# Nanobody recognition of the C-terminal domain of a bacterial AMP-binding enzyme

A surface that mixes exposed hydrocarbon with charged groups asks two things of a binder: it must cover the nonpolar patches, and it must replace the hydrogen bonds that polar groups lose when water leaves. The C-terminal domain of a bacterial AMP-binding enzyme poses this problem, with isoleucine and leucine side chains lying among arginines and glutamates.

Target sequence: MITGRNKDIIIRGGENISAKEVEELIGSHPKVDQVAVVGMPDPILGERVCAFLKPRGNETITFEEIISFLKEKKTSVLYLPERIEIIDEIPLTNVGKVDKKRLKQWIAEKLIQEGKMKTDG

Starting nanobody: QVQLQESGGGLVEAGGSLRLSCLGSGLTSSIIAMGWFRQAPGKEREFVASIQWLDDRTNYADSVKGRFTISRDNAKNTVYLQMSSLKPEDTAVYYCAGAQRNRPTVWGQGTQVTVSS

Co-folded model of the target and the binder:
């Protein structure tokens, strides 16, 4: 069965996490306009879950707020994101779909820069 | 905040065995996985083994499969790396690392393993 190839899957420590299911959960939050969920590199787990959020209007969204919301909905700990990123616009491909490749590249680079600041400091 | 302390490194002959330990202290409830990494002189740090906290699922680098075993003591926030059939190419500083919910990966200071031929 090849349905897994048609699903957007994050492999976290060997566990398959559906990005679409995480997006549906987070997207139900009243402050969230759009959400895109990708895997980000992790030295121990291979991948971890990163959610890019576009807030509605001028709302302010925090990581703790999203986690509390998901816990109130009795979400499995496997589906809790490890990181959120607030962005003004979710990037689209030339055909109008969410450009997750670009988002993955962006978070991977940001993680590298955070590691450089720790080792340089 | 979590702190990690490795122990058990040393000098051993090729073919021999060592057991490394990693003791976690502090806010260890944030840990969701632990791993061992190693770094030989002039090389990048490389993954060796990991264990997930929730279900004890393990993963190993191909170069150590069948020779190394990662385990933990459920009562003590301690992770072990049992190394057997050691080879000179296993010589490295071995680091313990912990993946944390909502926080960056925490790293220990490392313990030297030297395998002589």
């Amino acid at each position: 069965m090849i349905t897994g190839r048609n699903k957007d899957i994050i492999i976290r420590g060997g566990e398959n996490i559906s990005a679409k299911e995480v997006e549906e959960l987070i997207g139900s939050h009243p402050k969230v306009d759009q959400v895109a969920v990708v895997g980000m590199p992790d030295p121990i787990l291979g991948e971890r879950v990163c959610a890019f959020l576009k807030p509605r209007g001028n709302e302010t969204i925090t990581f703790e707020e999203i986690i509390s919301f998901l816990k109130e909905k009795k979400t499995s700990v496997l589906y809790l994101p490890e990181r959120i990123e607030i962005i003004d616009e979710i990037p689209l491909t030339n055909v109008g779909k969410v450009d997750k490749k670009r988002l993955k590249q962006w978070i991977a680079e940001k993680l590298i820069q955070e590691g450089k600041m720790k080792t340089d400091g | 905040q979590v702190q990690l302390q490795e122990s058990g490194g040393g000098l051993v002959e090729a073919g021999g065995s060592l057991r490394l330990s990693c003791l976690g202290s502090g806010l260890t409830s944030s840990i969701i996985a632990m791993g061992w990494f190693r770094q030989a002189p002039g090389k990048e740090r490389e993954f060796v083994a990991s264990i997930q906290w929730l279900d004890d699922r393990t993963n190993y680098a191909d170069s150590v499969k069948g020779r190394f075993t990662i385990s933990r003591d459920n009562a003590k926030n301690t992770v072990y790396l049992q190394m057997s059939s050691l080879k000179p190419e296993d010589t490295a500083v071995y680091y313990c690392a912990g993946a944390q919910r909502n926080r960056p990966t925490v790293w220990g200071q490392g313990t030297q393993v030297t395998v002589s031929s």

All structures and binding effects described here come from computation, and none is an experimental measurement. Residues are numbered sequentially along each chain, without an antibody numbering scheme.

In the starting model, the nanobody's three variable loops (CDR1 to CDR3) and part of its framework gather around a target loop containing Pro43, Ile44 and Leu45. Every substitution is in the nanobody, and each design is built from and compared with the current lead, initially the starting sequence.

## N102I and T105L

With N102I and T105L in CDR3, predicted affinity falls. In the current lead, Asn102 rests against target Phe63, while Thr105 skims the target's Asp42 to Ile44 stretch and Arg48. Both substitutions exchange a polar group for hydrocarbon, which may suit these mixed surroundings poorly. The variant cannot be placed reliably on the target, so its contacts are unknown.

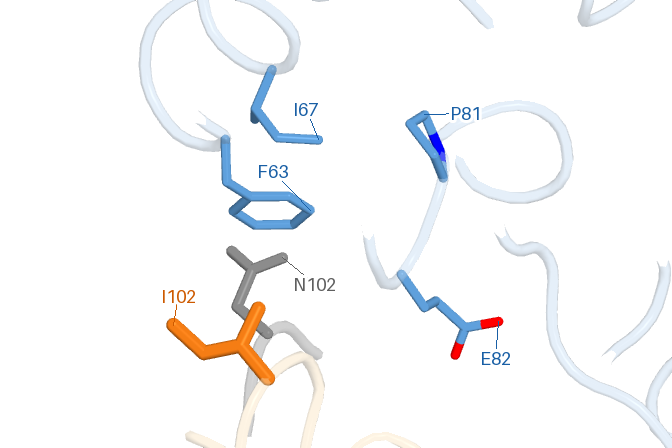
N102I near target Phe63, Pro81 and Glu82, with the old side chain in gray, the new one in orange and target residues in blue. Throughout, dashed lines are the polar contacts of just the one model drawn; a bond that most other predictions lack is treated as absent in the text.

## G35R and S50L

G35R in CDR1 and S50L in CDR2 are together predicted to destabilize the complex. Gly35 and Ser50 each graze target Ile44, and no dependable binding mode emerges once both are enlarged. Their small size may leave the hollow that this isoleucine needs.

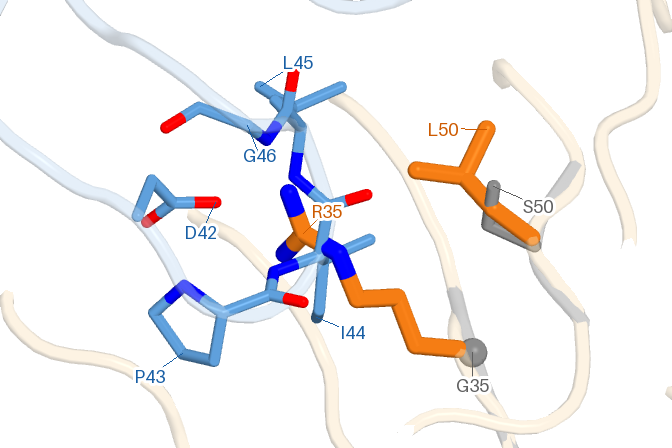
G35R and S50L overlaid on the earlier pose, beside target Pro43, Ile44 and Leu45.

## L54M and Q100N

The design carrying L54M and Q100N comes out behind in the prediction. Leu54 in CDR2 lightly touches target Val77, and Gln100 in CDR3 hydrogen-bonds to target Arg48 through its backbone. Asparagine could in principle keep that bond, so the old contacts offer no clear explanation, and the new geometry is uncertain.

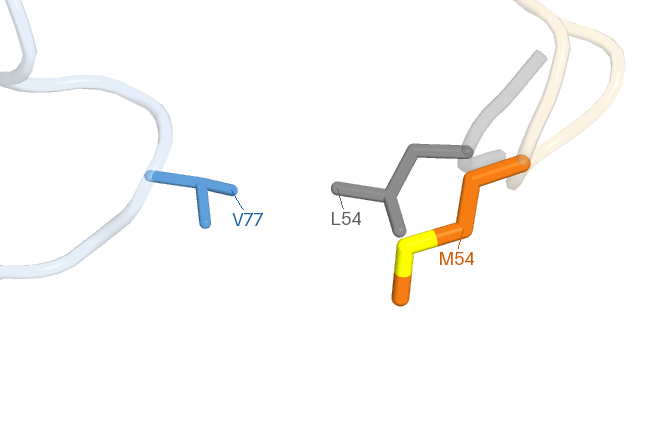
L54M overlaid on the earlier pose, next to target Val77.

## I32L and S50E

Computed binding goes down with I32L and S50E. Ile32 in CDR1 lies against target Leu45, and Ser50 borders target Ile44. Leucine moves the branch point of the first side chain, while glutamate brings bulk and charge to a nonpolar neighbor. Either could disturb the fit, but the variant has no trustworthy model to distinguish them.

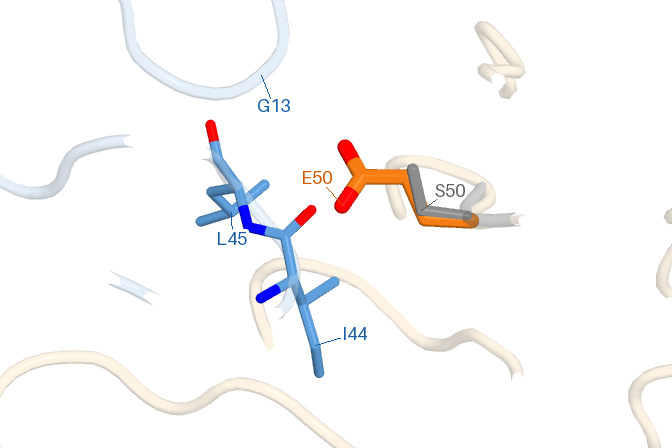
S50E overlaid on the earlier pose, with target Gly13, Ile44 and Leu45.

## G98R and P104F

When CDR3 receives G98R and P104F, predicted affinity decreases. Gly98 has only marginal contact with target Ile44, as does Pro104 with target Lys118, and the variant's placement is unresolved. Glycine permits unusual backbone angles and proline restricts them, so replacing both may reshape the loop as well as crowd it.

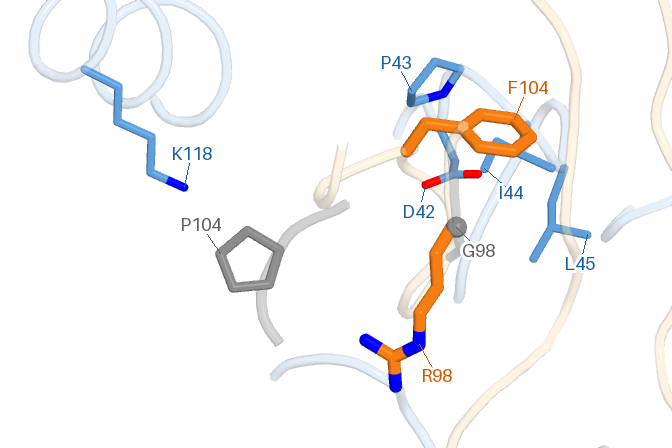
G98R and P104F overlaid on the earlier pose, with target Asp42 to Leu45 and Lys118.

## R57M and R101W

R57M and R101W are predicted to stabilize the complex, and this design becomes the current lead. In CDR3, Arg101 only brushes target Arg48 and Val77, whereas Trp101 settles against target Leu80, Pro81 and Glu82. Its broad indole ring suits the hydrocarbon of these residues and removes a positive charge from the vicinity of Arg48.

In CDR2, Met57 gives up the salt bridge from Arg57 to target Glu15 and the hydrogen bond to the target's Gly13 backbone. The new packing plausibly outweighs these losses, although neither substitution is tested alone.

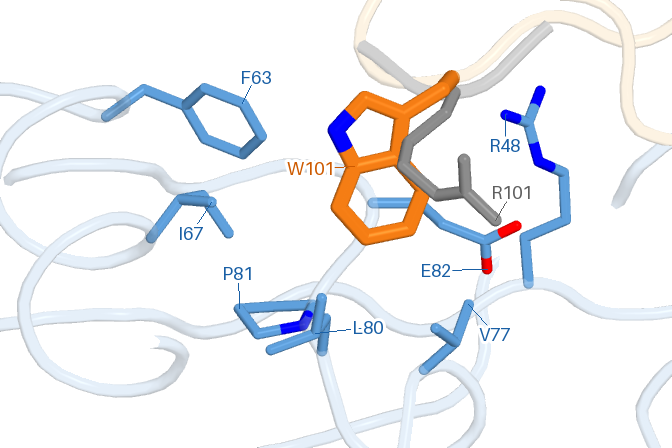
R101W among target Arg48, Phe63, Val77, Leu80, Pro81 and Glu82.

## W53M and M57K

Predicted affinity rises with W53M and M57K in CDR2, and both are carried forward. Met57 scarcely reaches target Gly13, but Lys57 restores the salt bridge to target Glu15, placing a flexible cation beside the carboxylate. Neither tryptophan nor methionine at position 53 holds a steady contact. The charge pair is the likelier explanation, though an indirect effect of Met53 remains possible.

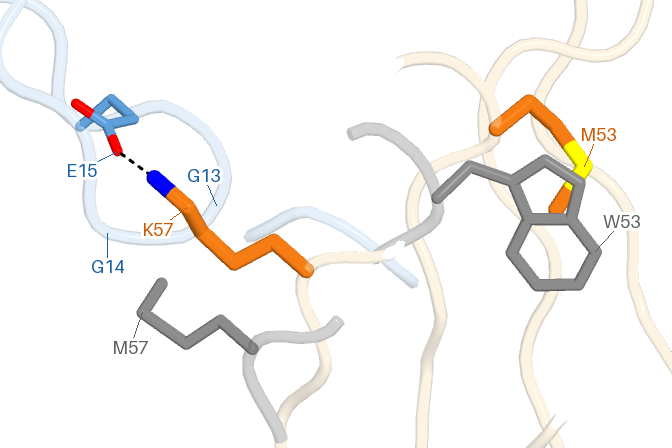
M57K and W53M, with target Gly13, Gly14 and Glu15.

## A33R and Q52E

Combining A33R with Q52E sends computed binding sharply down. Ala33 in CDR1 and Gln52 in CDR2 both sit against target Leu45, and in the current lead Gln52 also hydrogen-bonds to target Arg12 and the Gly13 backbone. The variant yields no reliable complex. Arginine may be too large for the alanine's space, and glutamate, though it could attract Arg12, lacks the amide's hydrogen-bond donor.

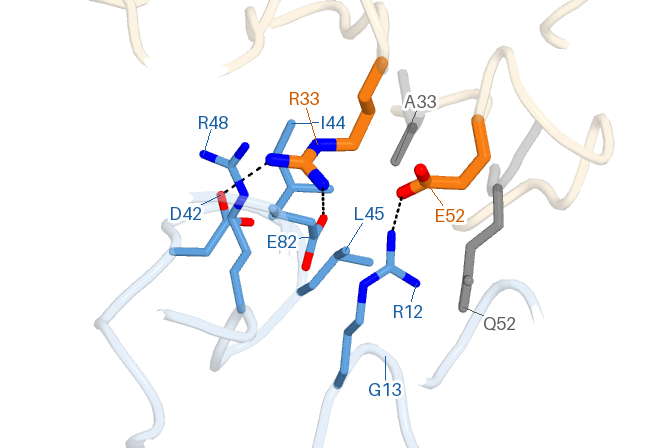
A33R and Q52E, with target Arg12, Gly13, Leu45 and Arg48.

## S30N

The single substitution S30N in CDR1 comes out ahead in the prediction and joins the current lead. Neither serine nor asparagine here touches the target consistently, so contacts do not explain the gain. An influence on the loop's shape is one possibility.

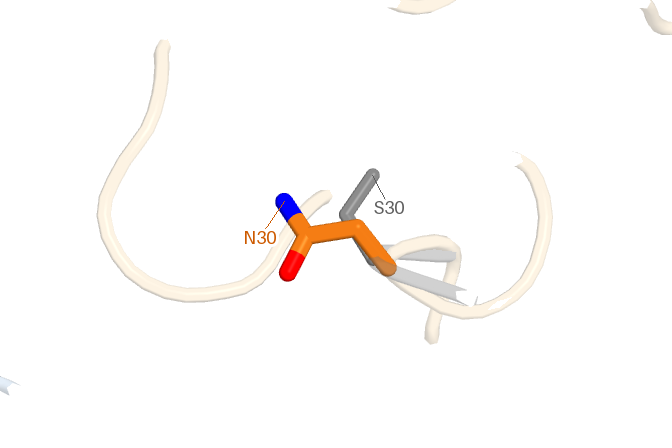
S30N, with no target residue close enough to be drawn.

## A99V and Q100L

A99V and Q100L in CDR3 are predicted to destabilize the complex strongly. Ala99 now lies against target Arg48, to which the Gln100 backbone is hydrogen-bonded. No convincing arrangement is found for the variant. Branched side chains at these adjacent positions may push the backbone away from the arginine or alter the loop's conformation.

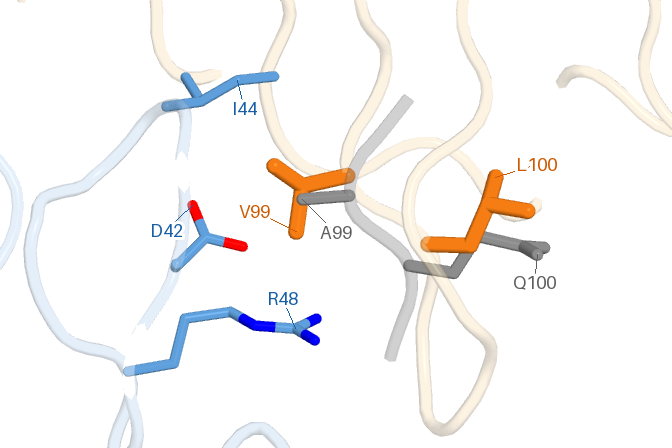
A99V and Q100L near target Asp42, Ile44 and Arg48.

## G35L and N102Y

Predicted affinity falls steeply with G35L and N102Y. Gly35 borders target Ile44. In the current lead, Asn102 contacts target Phe63, pairs backbone to backbone with target Glu82 and hydrogen-bonds to the target's Ile84 backbone. Tyrosine cannot readily copy this compact polar fit, and leucine may crowd Ile44. Both ideas are inferences, since the variant's orientation is undetermined.

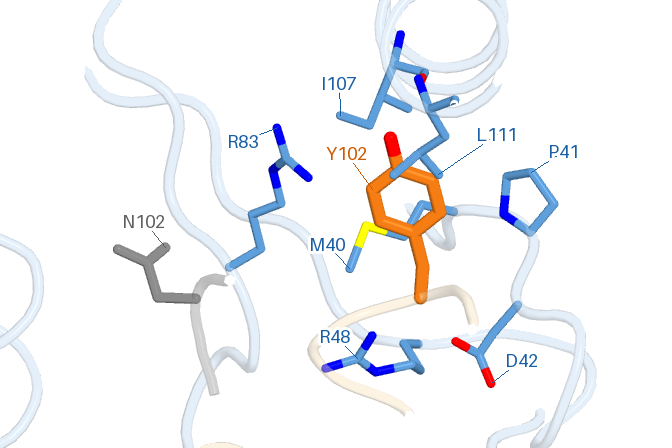
N102Y overlaid on the earlier pose, with target Met40, Asp42, Arg48 and Arg83.

## I32P and V106L

With I32P in CDR1 and V106L in CDR3, predicted affinity increases, and the pair enters the current lead. Ile32 by now rests on target Glu82, and Pro32 does the same. Position 106 has no persistent target contact with either side chain. The contacts leave the gain unexplained, though a stiffer CDR1 or better support for CDR3 could contribute.

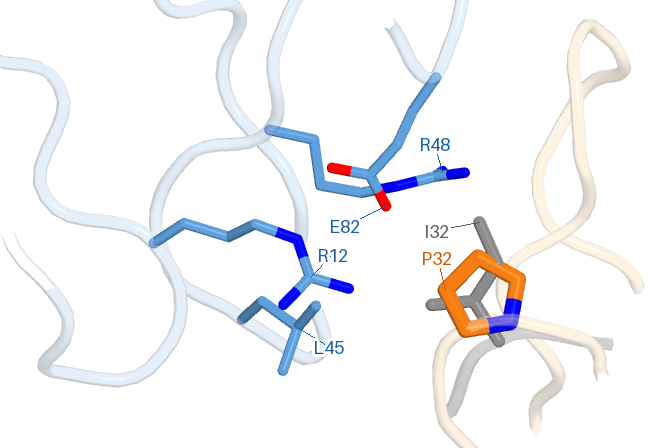
I32P near target Arg12, Leu45, Arg48 and Glu82.

## M34V and L106V

The design with M34V and the reversion L106V comes out far behind in the prediction. Residue 34 in CDR1 grazes target Ile44 both before and after, and residue 106 still lacks a stable target contact. Both side chains shrink, so the cost may lie in the nanobody's own packing, which these contacts do not reveal.

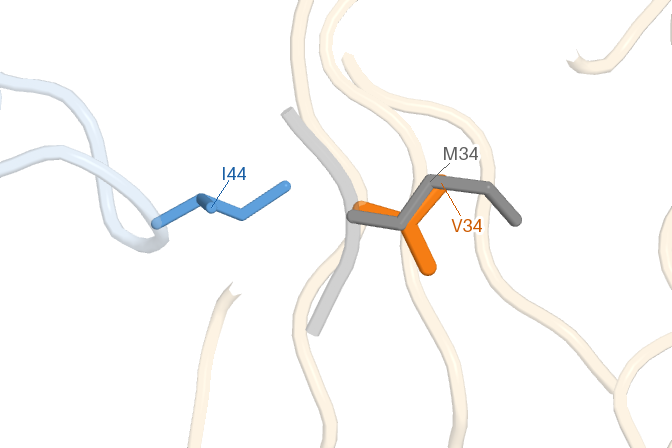
M34V beside target Ile44.

## S50E

On its own, S50E is predicted to destabilize the complex. Glu50 presses on target Ile44, which serine only skims, and nanobody Thr105 gains contact with target Pro43. More contact need not be favorable: a larger side chain may strain this pocket, and isoleucine cannot compensate a carboxylate for lost water. The result agrees with both earlier designs that enlarge Ser50.

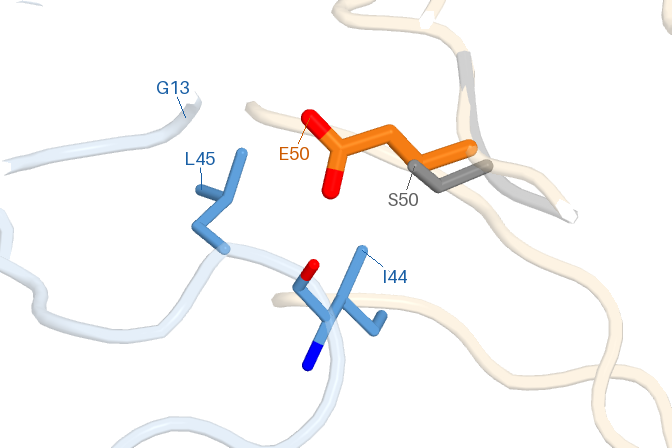
S50E with target Gly13, Ile44 and Leu45.

## K57H and N102P

Computed binding goes down greatly with K57H and N102P. In the current lead, Lys57 bonds to target Glu15 and the Gly13 backbone, while Asn102 engages the backbone of target Glu82 and Ile84. Histidine is shorter than lysine and mostly neutral, and proline has neither a backbone NH nor a side-chain amide. Both polar attachments may therefore suffer, although the variant cannot be positioned with any certainty.

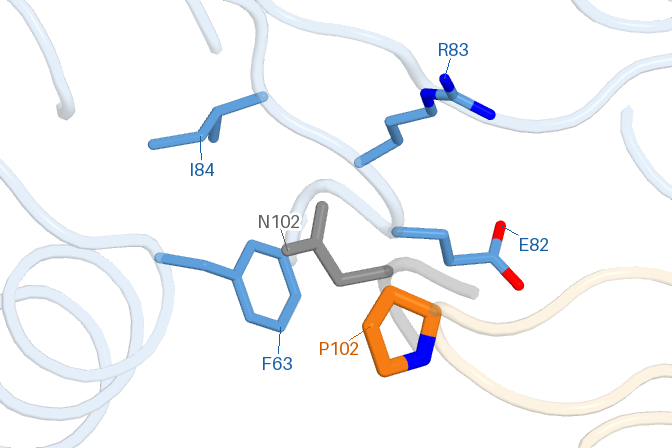
N102P near target Phe63, Glu82, Arg83 and Ile84.

## P32I and M34V

P32I with M34V leaves predicted affinity essentially unchanged, and the current lead stays. Residue 32 still meets target Glu82, and residue 34 still brushes target Ile44. Elsewhere, nanobody Trp101 gains contact with target Val77, while Gln52 loses its bond to the target's Gly13 backbone.

Because M34V is tolerated here, the earlier large loss may owe more to L106V, and Leu106 may matter more than Pro32. The designs also differ at position 32, so this remains tentative.

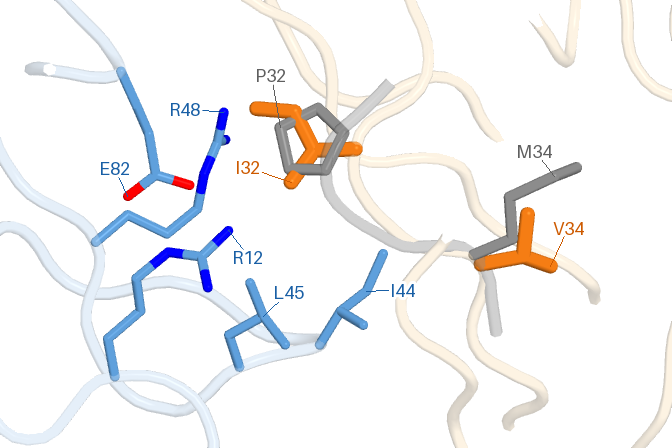
P32I and M34V, with target Ile44, Leu45, Arg48 and Glu82.

## Q52N and W101R

Under Q52N and W101R, predicted affinity decreases markedly. The shorter Asn52 loses the hydrogen bonds to target Arg12 and Gly13 and hardly reaches target Leu45. Arg101 keeps the tryptophan's contact with target Phe63 but gives up target Leu80 and Glu82.

The nanobody also loses the Lys57 salt bridge to target Glu15 and the Trp107 contact with target Pro43. Ser50 gains packing and a backbone hydrogen bond at target Ile44, apparently too little to compensate. Amide reach and aromatic surface may both matter.

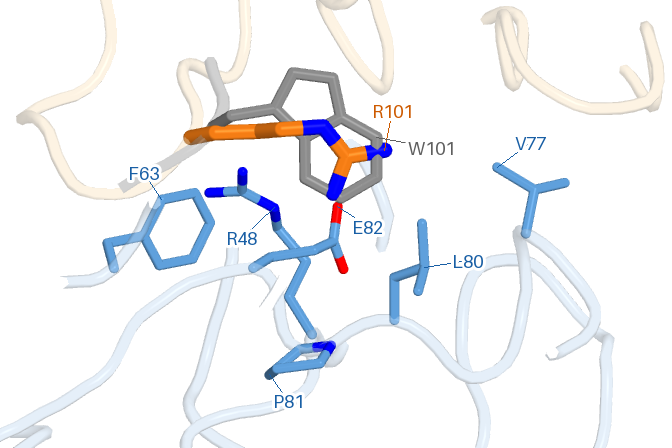
W101R among target Arg48, Phe63, Leu80, Pro81 and Glu82.

## P32Y and L54Y

P32Y and L54Y come out far behind in the prediction. Tyr32 keeps the proline's contact with target Glu82, extends to target Leu45 and Arg48, and hydrogen-bonds to that arginine. Tyr54 rests on target Val77 as Leu54 does, and nanobody Trp101 gains contact with target Pro81. These additions do not account for the loss, which might reflect strain from accommodating the rings.

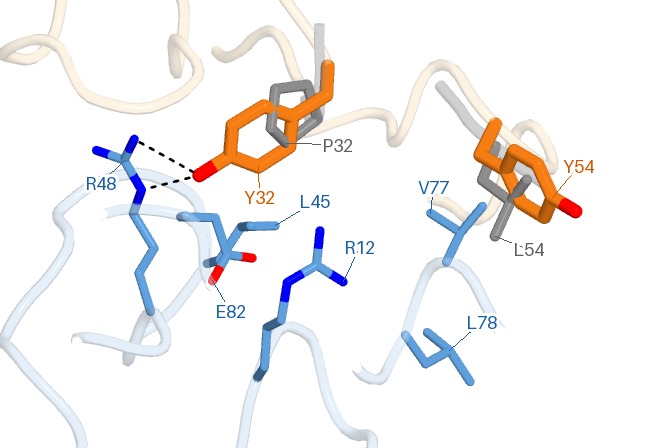
P32Y and L54Y, with target Leu45, Arg48, Val77 and Glu82.

## The resulting complex

The best design overall is the one reached with I32P and V106L. Relative to the start it carries S30N, I32P, W53M, R57K, R101W and V106L. Its predicted affinity is much higher, and its interface is modelled with confidence.

Final nanobody: QVQLQESGGGLVEAGGSLRLSCLGSGLTSNIPAMGWFRQAPGKEREFVASIQMLDDKTNYADSVKGRFTISRDNAKNTVYLQMSSLKPEDTAVYYCAGAQWNRPTLWGQGTQVTVSS

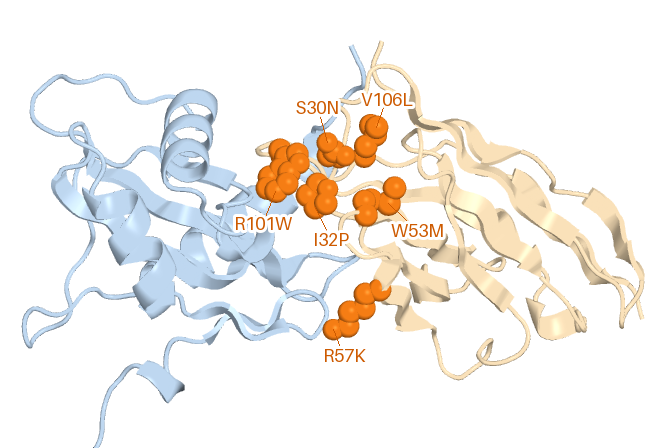
The whole complex, with the target in pale blue, the nanobody in pale orange and side chains that differ from the start as orange spheres.

## What the target asks of a binder

The predictions favor a close, nonpolar fit around target Pro43, Ile44 and Leu45, supplied by nanobody Ala33, Phe37, Ala97 and Trp107, with small residues at positions 35 and 50. They also favor a broad aromatic side chain at position 101, against target Phe63, Leu80 and Glu82. At the margins, nanobody Pro32, Leu54 and Pro104 meet target Glu82, Val77 and Glu114, respectively.

The favored polar groups have particular lengths. Nanobody Gln52 reaches target Arg12 and the Gly13 backbone, and a long cation at position 57 pairs with target Glu15. Ala99 and the Gln100 backbone hold target Arg48, while Asn102 bonds to the target backbone at Glu82 and Ile84. Nanobody Asp55 remains close to the like charge of target Glu15, a possible repulsion that is untested.

The predictions argue against bulk or charge beside target Ile44, tyrosines at positions 32 and 54 together, and replacement of Gln52, Gln100 or Asn102. They support keeping Asn30, and more tentatively Leu106, although neither holds a steady target contact. Since most substitutions come in pairs, these preferences are firmer for the combinations than for any one residue.